# Substitutions in a minibinder against Major surface protein 3

The starting design was a helical minibinder of 74 residues, modelled against a mostly helical surface of Major surface protein 3 from Burkholderiaceae.

Target sequence, possibly one domain of the protein: MNTDSRKPSESESREAPAVEQMSDALAHIDRAVEAESIAAGAARGLIYSIIETLGALVGDPDLPEHARSGYQGLLETAREIRARVEDGR

Starting binder: SVRAFARAYLSFLLIMAGAEPTPEQYRNAFRFLRRARRDPELREKYRPRIRAWYEAAGPLPPEARREIEAFLAA

Backbone model:
Amino acid sequence: MNTDSRKPSESESREAPAVEQMSDALAHIDRAVEAESIAAGAARGLIYSIIETLGALVGDPDLPEHARSGYQGLLETAREIRARVEDGR
Amino acid sequence: SVRAFARAYLSFLLIMAGAEPTPEQYRNAFRFLRRARRDPELREKYRPRIRAWYEAAGPLPPEARREIEAFLAA
């Protein structure tokens, strides 16, 4: 069955593709750490910086709410990867 | 803006982690590097981080290597 386009988009969906690409990239980091294709110290530095940066995005009061929810989900994923990096030494 | 800077930096971080960004995300990552290169405080803040990540990174596209090396040389 056809799904009709709902409301037209303004720039609302510019953030959604970025969130999806970032989710894929976080999964890639997780796999690179598991495969030891990146040094553990460098991986920790990257994941810490990603978490810090996502926190700044989530805390921006001008960020559209749907984008904030997306970045919050990414932040949760990044924290899980960080925990695995710290445990899997 | 703070959001634009954060997104540019995030795009760069994902490239360093081995992600395959879109061409637009490459442009954003390079915008971050060029902006950080122009500001002495950002250069000093990010140079040791970026050097460590670059040394630990896997294969990178030639354009990304050139931009990172230009930043580190500044």
């Amino acid at each position: 069955m056809n799904t009709d386009s709902r409301k037209p988009s303004e720039s609302e969906s510019r953030e959604a593709p970025a969130v999806e690409q970032m989710s894929d990239a976080l999964a890639h980091i997780d796999r690179a750490v598991e495969a030891e294709s990146i040094a553990a110290g460098a991986a920790r530095g990257l994941i810490y910086s990603i978490i810090e940066t996502l926190g700044a995005l989530v805390g921006d009061p001008d960020l559209p709410e749907h984008a904030r929810s997306g970045y919050q989900g990414l932040l949760e994923t990044a924290r899980e990867i960080r925990a695995r990096v710290e445990d899997g030494r | 803006s703070v959001r634009a800077f954060a997104r540019a930096y995030l795009s760069f971080l994902l490239i360093m982690a081995g992600a395959e960004p879109t061409p637009e995300q490459y442009r954003n990552a390079f915008r971050f590097l060029r902006r950080a290169r122009r500001d002495p405080e950002l250069r000093e803040k990010y140079r040791p981080r970026i050097r460590a990540w670059y040394e630990a990174a896997g294969p990178l596209p030639p354009e990304a290597r050139r931009e990172i090396e230009a930043f580190l040389a500044a």

The binder's first helix supplied most of the interface, laying L10, L13 and L14 across a patch that included target M22, A25 and I50. From the second helix, Q25 hydrogen-bonded to target Q21, and from the third, W53 lay along target A42, G45, L46 and S49.

All structures and outcomes here came from comparing computed complexes, and none was measured. Each variant was built from the best design so far, called the reference, and judged against it. Substitutions were always in the binder.

## Variant 1: A19Y

Binder A19, in the loop after the first helix, rested against target A25. With tyrosine there, the modelled interaction got weaker. The ring met target Q21 and D24 instead, and new hydrogen bonds from binder R49 and W53 did not rescue the variant. The loop may have had little room for a large side chain.

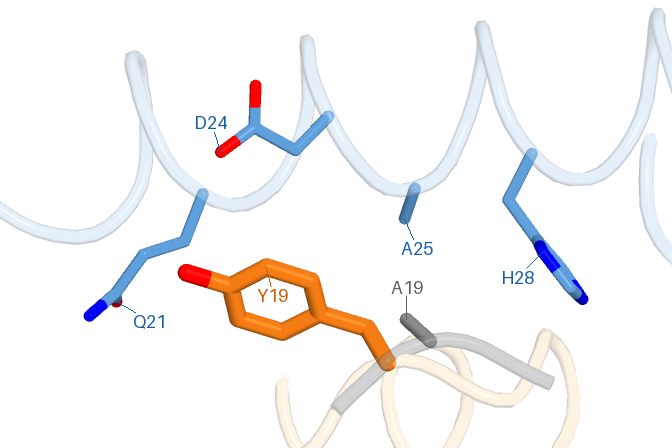
A19Y beside target Q21, D24, A25 and H28, with the old side chain gray, the new one orange and target residues blue. In every panel, a dashed line is a polar contact in that particular model; the text follows the consensus of the predictions, so the two can differ.

## Variant 2: A19P and W53F

Proline replaced the loop alanine beside target A25, and phenylalanine replaced the tryptophan spanning target A42 to S49. Predicted binding was reduced, and the binder could not be placed reliably. A constrained loop or a smaller ring could have been responsible, but the two were not separated.

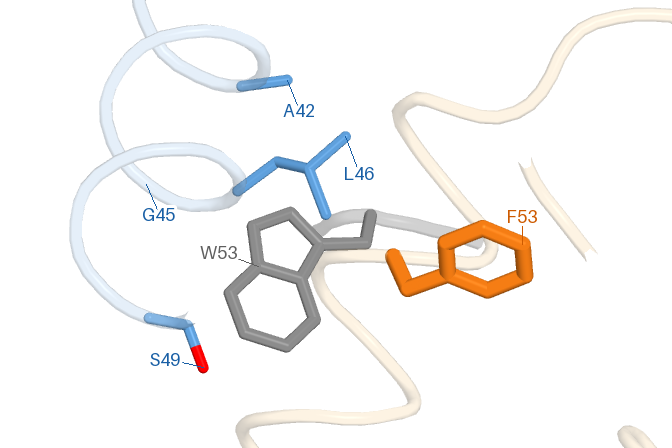
W53F with target A42, G45, L46 and S49.

## Variant 3: R3H and R49M

Binder R3, early in the first helix, hydrogen-bonded to the backbone of target D62 and touched L63. In the third helix, R49 only grazed target S49 and E52. Replacing both sharply reduced predicted binding and left no dependable pose. Losing long, positive side chains near acidic target residues was a plausible cause.

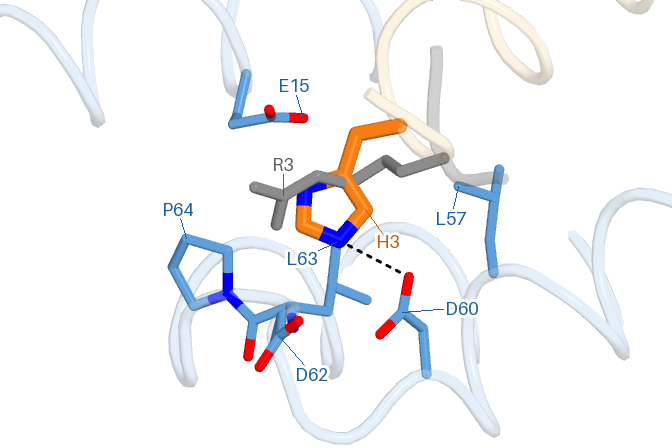
R3H among target E15, L57, D60, D62, L63 and P64.

## Variant 4: L14Y, A17W and W53M

Binder L14 touched target M22 and A25, while binder A17 met target I29 and bonded through its backbone to H28. Both became aromatic, and W53, over the target helix around G45, became methionine. The modelled interaction weakened.

The tyrosine contacted target D24 and A25, the new tryptophan reached target I38 and L46, and the methionine made only glancing contact. Binder L13 also lost target S49 and I50, suggesting that the combination disturbed the seating of the first helix.

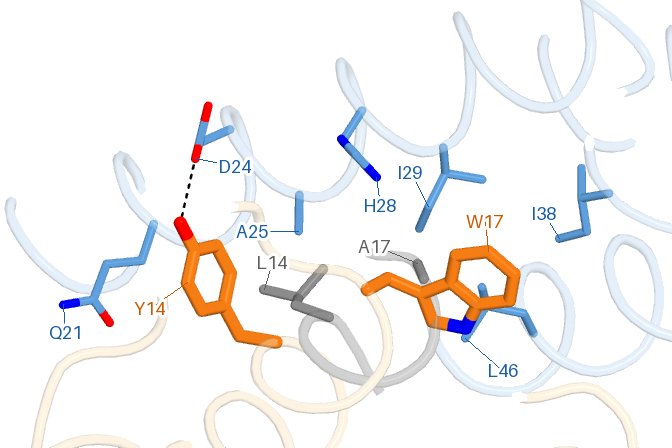
A17W and L14Y with target residues including D24, A25, H28, I38 and L46.

## Variant 5: A6S, A17E and A56I

Three binder alanines changed: A6 against target L57, A17 against target I29, and A56 in the third helix, just within reach of target A42. Predicted binding fell steeply, with no trustworthy arrangement of the chains. A charged glutamate may have been costly in largely nonpolar surroundings, although its effect was not isolated.

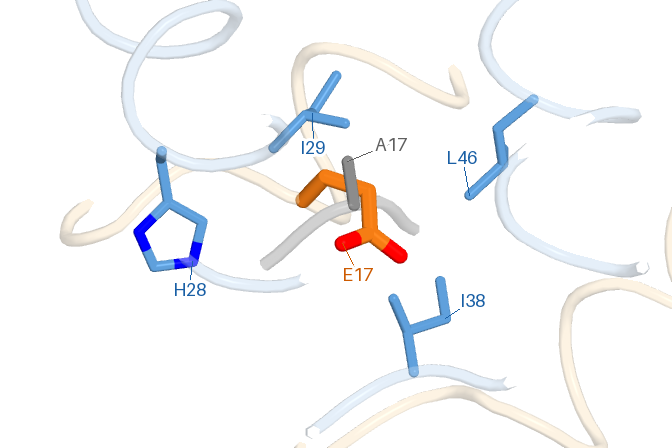
A17E, with the variant laid onto the earlier design's pose, near target H28, I29, I38 and L46.

## Variant 6: A6R

In the first helix, A6 touched only target L57. Arginine here improved predicted binding, and this variant became the reference. The new side chain kept target L57 and added T53 and A56. Arginine has a long hydrocarbon stem beneath its charged tip, and the gain probably came from covering more of the target helix.

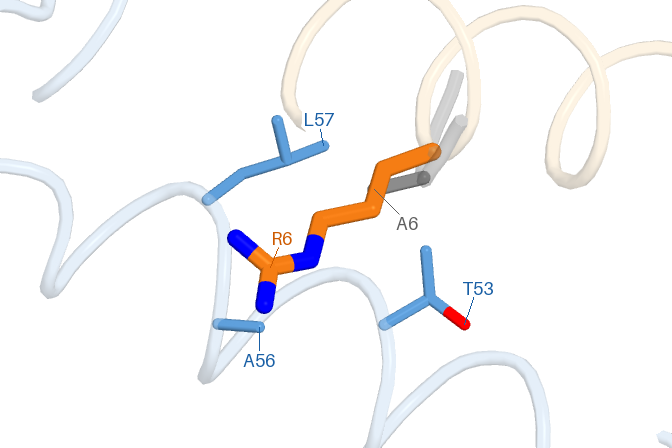
A6R beside target T53, A56 and L57.

## Variant 7: M16V and R49M

Binder M16, late in the first helix, leaned on target L46, while binder R49 brushed target S49 and E52. The double substitution made the modelled interaction much weaker and the placement uncertain. Valine is shorter than methionine and less suited to helices. R49M had also featured in another large loss, but neither substitution was tested alone.

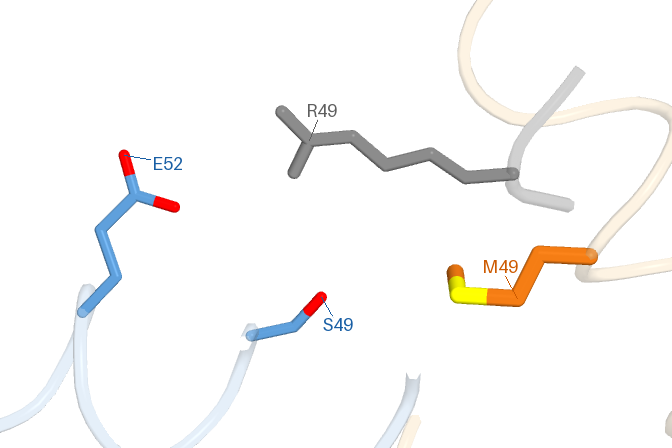
R49M near target S49 and E52.

## Variant 8: R6H and W53L

Histidine replaced the arginine covering target T53, A56 and L57, and leucine replaced the tryptophan on target A42, G45, L46 and S49. The result was reduced predicted binding. Histidine retained the arginine's partners, whereas leucine kept only target L46. This pointed to the missing tryptophan ring as the likelier cause.

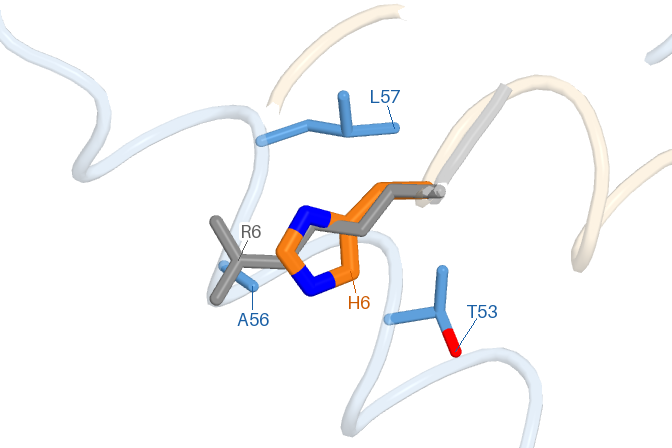
R6H with target T53, A56 and L57.

## Variant 9: A17S

At the end of the first helix, A17 sat against target I29. Serine left predicted binding essentially unchanged and was not adopted. It preserved that contact and made a backbone hydrogen bond to target H28. Elsewhere, binder R49 gained a salt bridge to target E52, and binder Q25 lost its bond to target Q21. Serine was apparently small enough to fit.

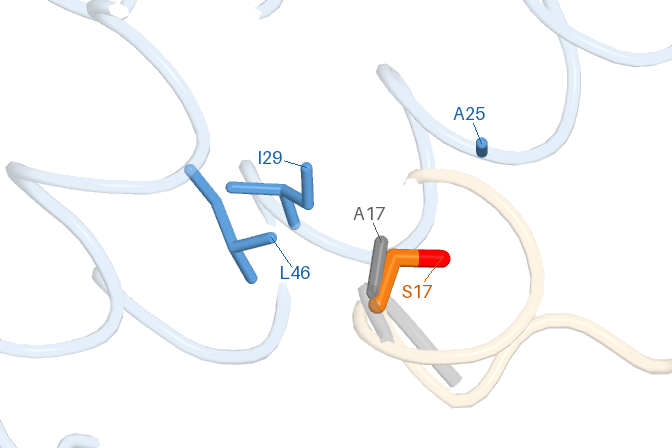
A17S near target A25, I29 and L46.

## Variant 10: A19Y

Tyrosine again replaced the loop alanine touching target A25, now in a binder carrying R6. The modelled interaction was weaker than the reference's. The ring contacted target D24 and A25, while binder L10 lost target L54. A repeat loss in a different background supported the idea that bulk suited this loop poorly.

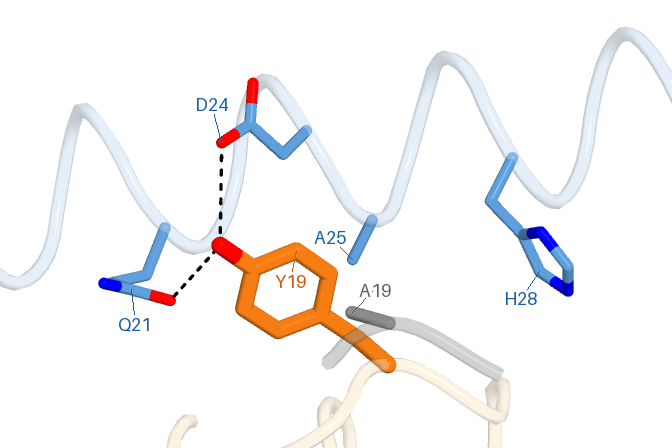
A19Y with target Q21, D24, A25 and H28.

## Variant 11: R3K, R7Q and L10M

All three positions lay on the first helix. R3 contacted target L57, D62 and L63; binder R7 formed a salt bridge with target E15; and binder L10 nestled among target M22, T53, L54 and L57. Together the substitutions reduced predicted binding.

The lysine and glutamine scarcely reached the target, the methionine lacked the contact with target L57, and binder Y9 lost target T53. The cost may have been spread along the helix.

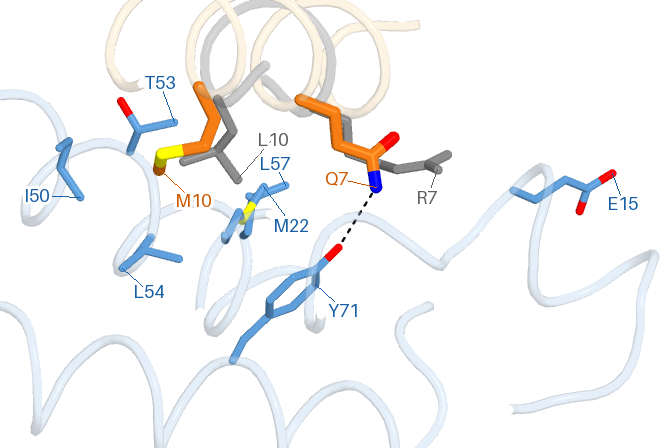
L10M and R7Q with target residues including E15, M22, T53, L54 and L57.

## Variant 12: A19Y and W53L

This variant enlarged the loop residue beside target A25 and shrank the third-helix residue covering target A42 to S49. Predicted binding declined. The tyrosine hydrogen-bonded to target D24, but the leucine again reached only target L46. Both may have contributed, since each had appeared in an earlier loss.

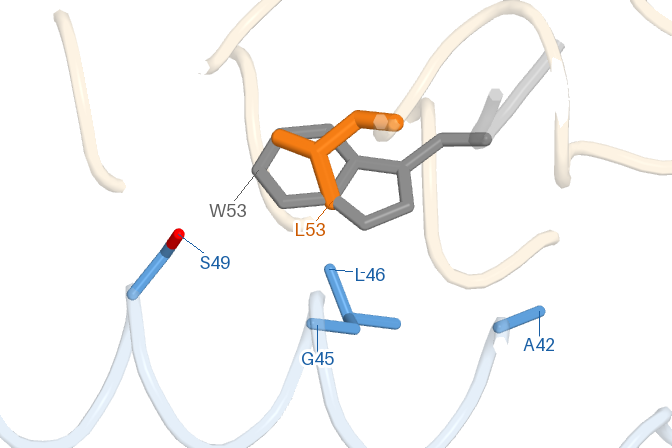
W53L beside target A42, G45, L46 and S49.

## Variant 13: L10S and Q25E

Binder L10 occupied the patch formed by target M22, T53, L54 and L57, and binder Q25 hydrogen-bonded to target Q21. With serine and glutamate in their places, the modelled interaction became far weaker, and no reliable pose emerged. Serine probably left the hydrophobic patch unfilled, though the added negative charge could also have mattered.

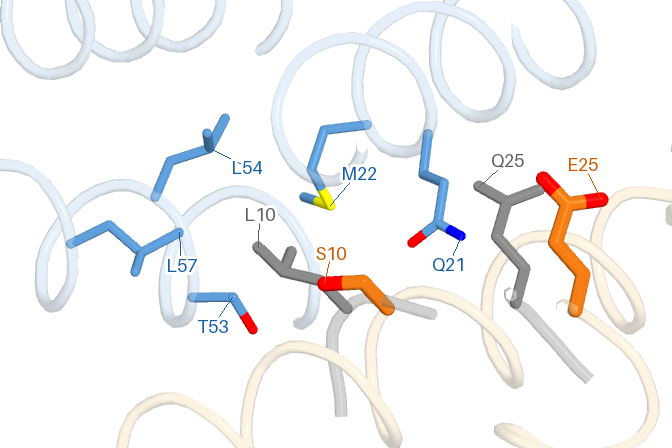
L10S and Q25E with target Q21, M22, T53, L54 and L57.

## Variant 14: R7L and A17S

Leucine replaced the arginine paired with target E15, and serine replaced the alanine against target I29. Predicted binding improved, and both substitutions joined R6 in the new reference.

Binder L7 settled against target A16 and L57, while binder S17 touched target A25 and I29 and bonded through its backbone to H28. Because A17S alone had been neutral on the same reference, R7L was the likely source of the gain. Nonpolar packing here seemed to be worth more than the salt bridge, an interaction that must compete with water.

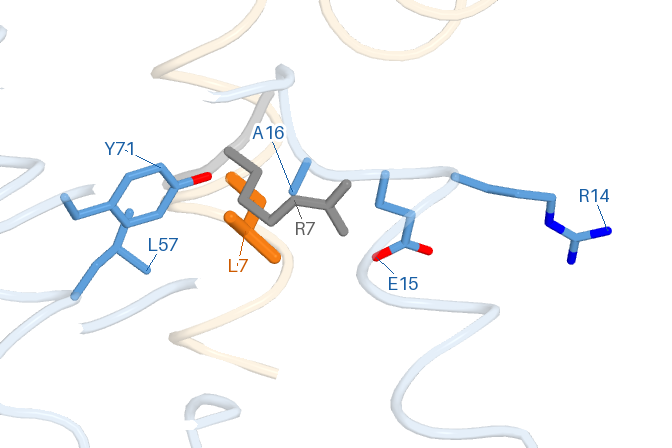
R7L among target R14, E15, A16, L57 and Y71.

## Variant 15: L10I

Binder L10 now contacted target P17, M22, T53 and L54. Exchanging it for its isomer weakened the modelled interaction. Isoleucine kept only target M22 and T53, and binder L14 and A19 lost contacts as well. Isoleucine branches closer to the backbone, so this site appeared to select for shape as well as hydrophobicity.

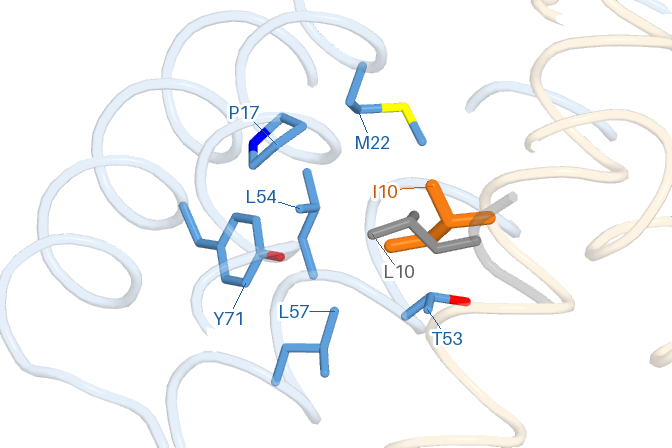
L10I with target P17, M22, T53, L54, L57 and Y71.

## Variant 16: R6H, A19G and N28F

In the reference, binder R6 lay on target A56 and L57, binder A19 touched target A25, and N28 in the second helix hydrogen-bonded to the backbone of target E15. The modelled interaction got stronger with the three substitutions, and all were carried forward.

Histidine covered target T53, A56 and L57, glycine made no lasting contact, and phenylalanine lay against target E15 and A16. Binder S11 also engaged target E15 and P17, and binder L7 reached target E12. Closer packing on this early stretch of the target may explain the gain, but no single substitution could be credited.

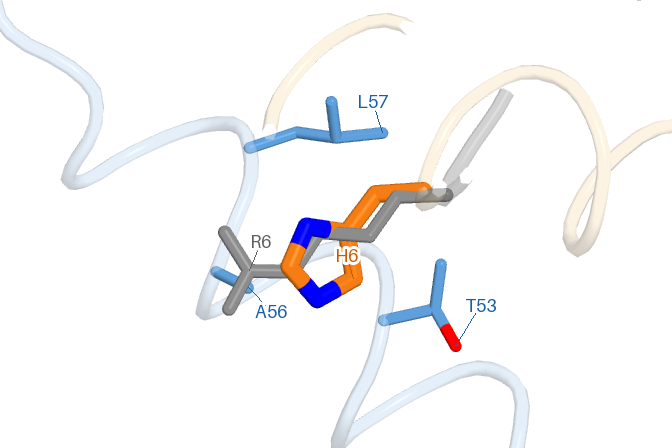
R6H beside target T53, A56 and L57.

## Variant 17: L10K

Lysine replaced the leucine surrounded by target P17, M22, T53 and L54. Predicted binding was greatly reduced. The binder adopted a different pose, with the lysine hydrogen-bonding to target S49 and touching I50. Burying a charge in the original, largely nonpolar site was presumably too costly.

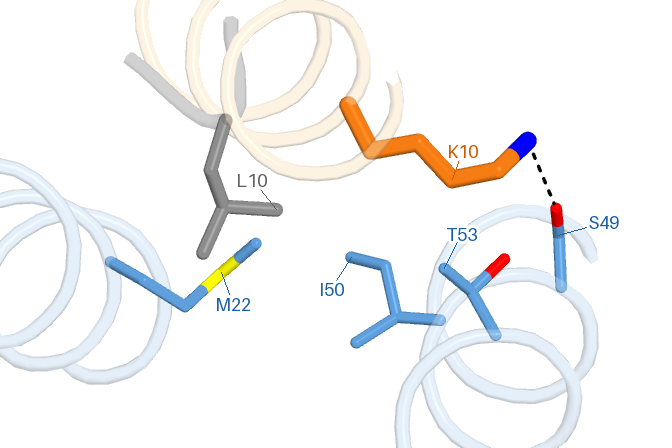
L10K, with the old binder laid onto the new pose, near target M22, S49, I50 and T53.

## Variant 18: V2P, F28N and W53L

Binder V2, at the start of the first helix, had no consistent target partner. Binder F28 rested on target E15 and A16, and binder W53 covered its usual patch while hydrogen-bonding to the backbone of target A42. Changing all three gave a weaker modelled interaction.

The proline stayed out of steady contact, and the asparagine regained its bond to target E15 but missed A16. The leucine once more held only target L46. Losing either aromatic ring, or both, could account for the result.

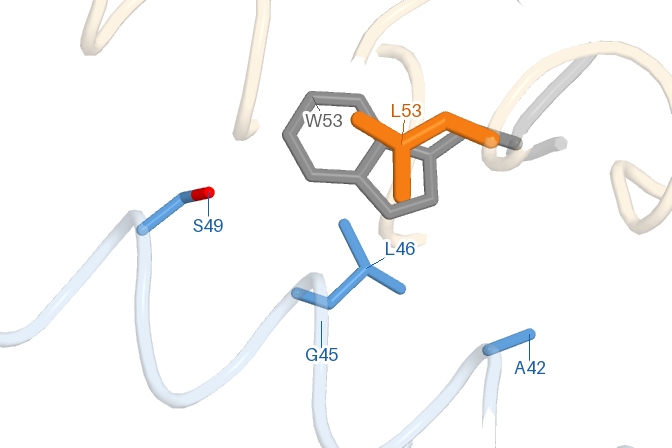
W53L with target A42, G45, L46 and S49.

## Variant 19: E20D

Binder E20, in the loop after the first helix, hydrogen-bonded through its backbone to target Q21. Shortening it to aspartate cut predicted binding sharply, and the pose became uncertain. The contacts did not explain this, since the bond had not involved the side chain and the charge was preserved.

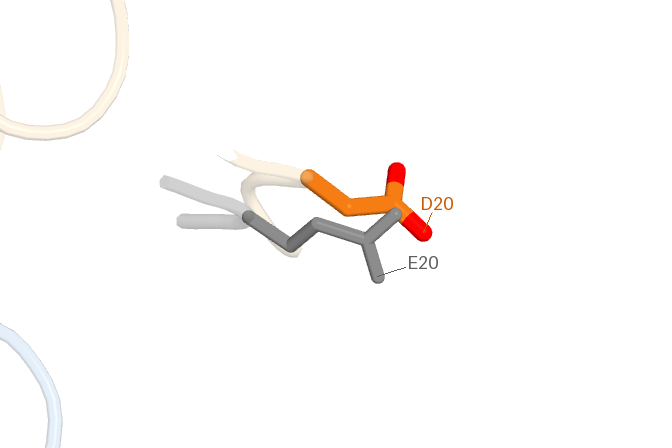
E20D, with no target residue close enough to be drawn.

## The final design

The best design was variant 16, whose predicted binding was far better than the starting design's and whose interface was modelled with confidence. Relative to the start, it carried A6H, R7L, A17S, A19G and N28F.

Final binder: SVRAFHLAYLSFLLIMSGGEPTPEQYRFAFRFLRRARRDPELREKYRPRIRAWYEAAGPLPPEARREIEAFLAA

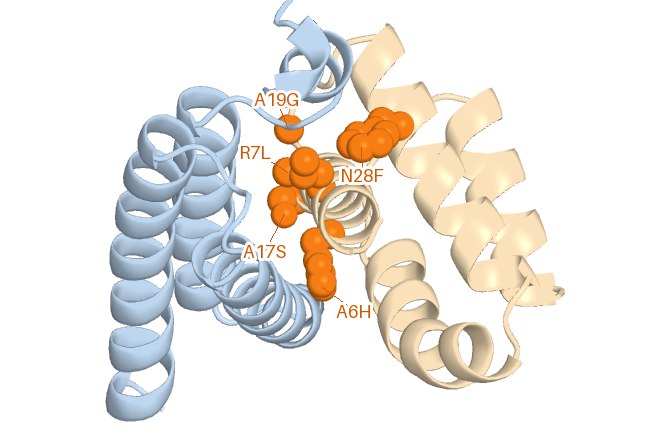
The final complex, with the target pale blue, the binder pale orange and side chains that differ from the start as orange spheres.

## What this target wants from a binder

The predictions favored a largely nonpolar face on the first helix, with binder L7, L10, L13 and L14 covering target A16, P17, M22, I50, L54 and L57. Position 10 did best with leucine, as even isoleucine lowered predicted binding. Position 7 appeared to prefer leucine to a salt-bridging arginine. Position 6 suited a side chain long enough to span target T53, A56 and L57, such as arginine or histidine.

Aromatic rings flanked this helix. Binder W53 covered the surface around target G45, and every variant replacing it fared worse, although always alongside other substitutions. Binder F28, on target E15 and A16, belonged to a favorable combination. Polar contacts completed the final interface, including salt bridges from binder R3, E24, R31 and R49 to target E12, R14, E15 and E52, respectively, though their individual value was not tested.

Where the first helix turned into the loop, the predictions favored small residues, alanine or serine at binder position 17 and alanine or glycine at 19, followed by glutamate at 20. They argued directly against lysine or isoleucine at 10, tyrosine at 19 and aspartate at 20. More tentatively, they argued against shrinking binder W53 or giving up the arginines at positions 3 and 49.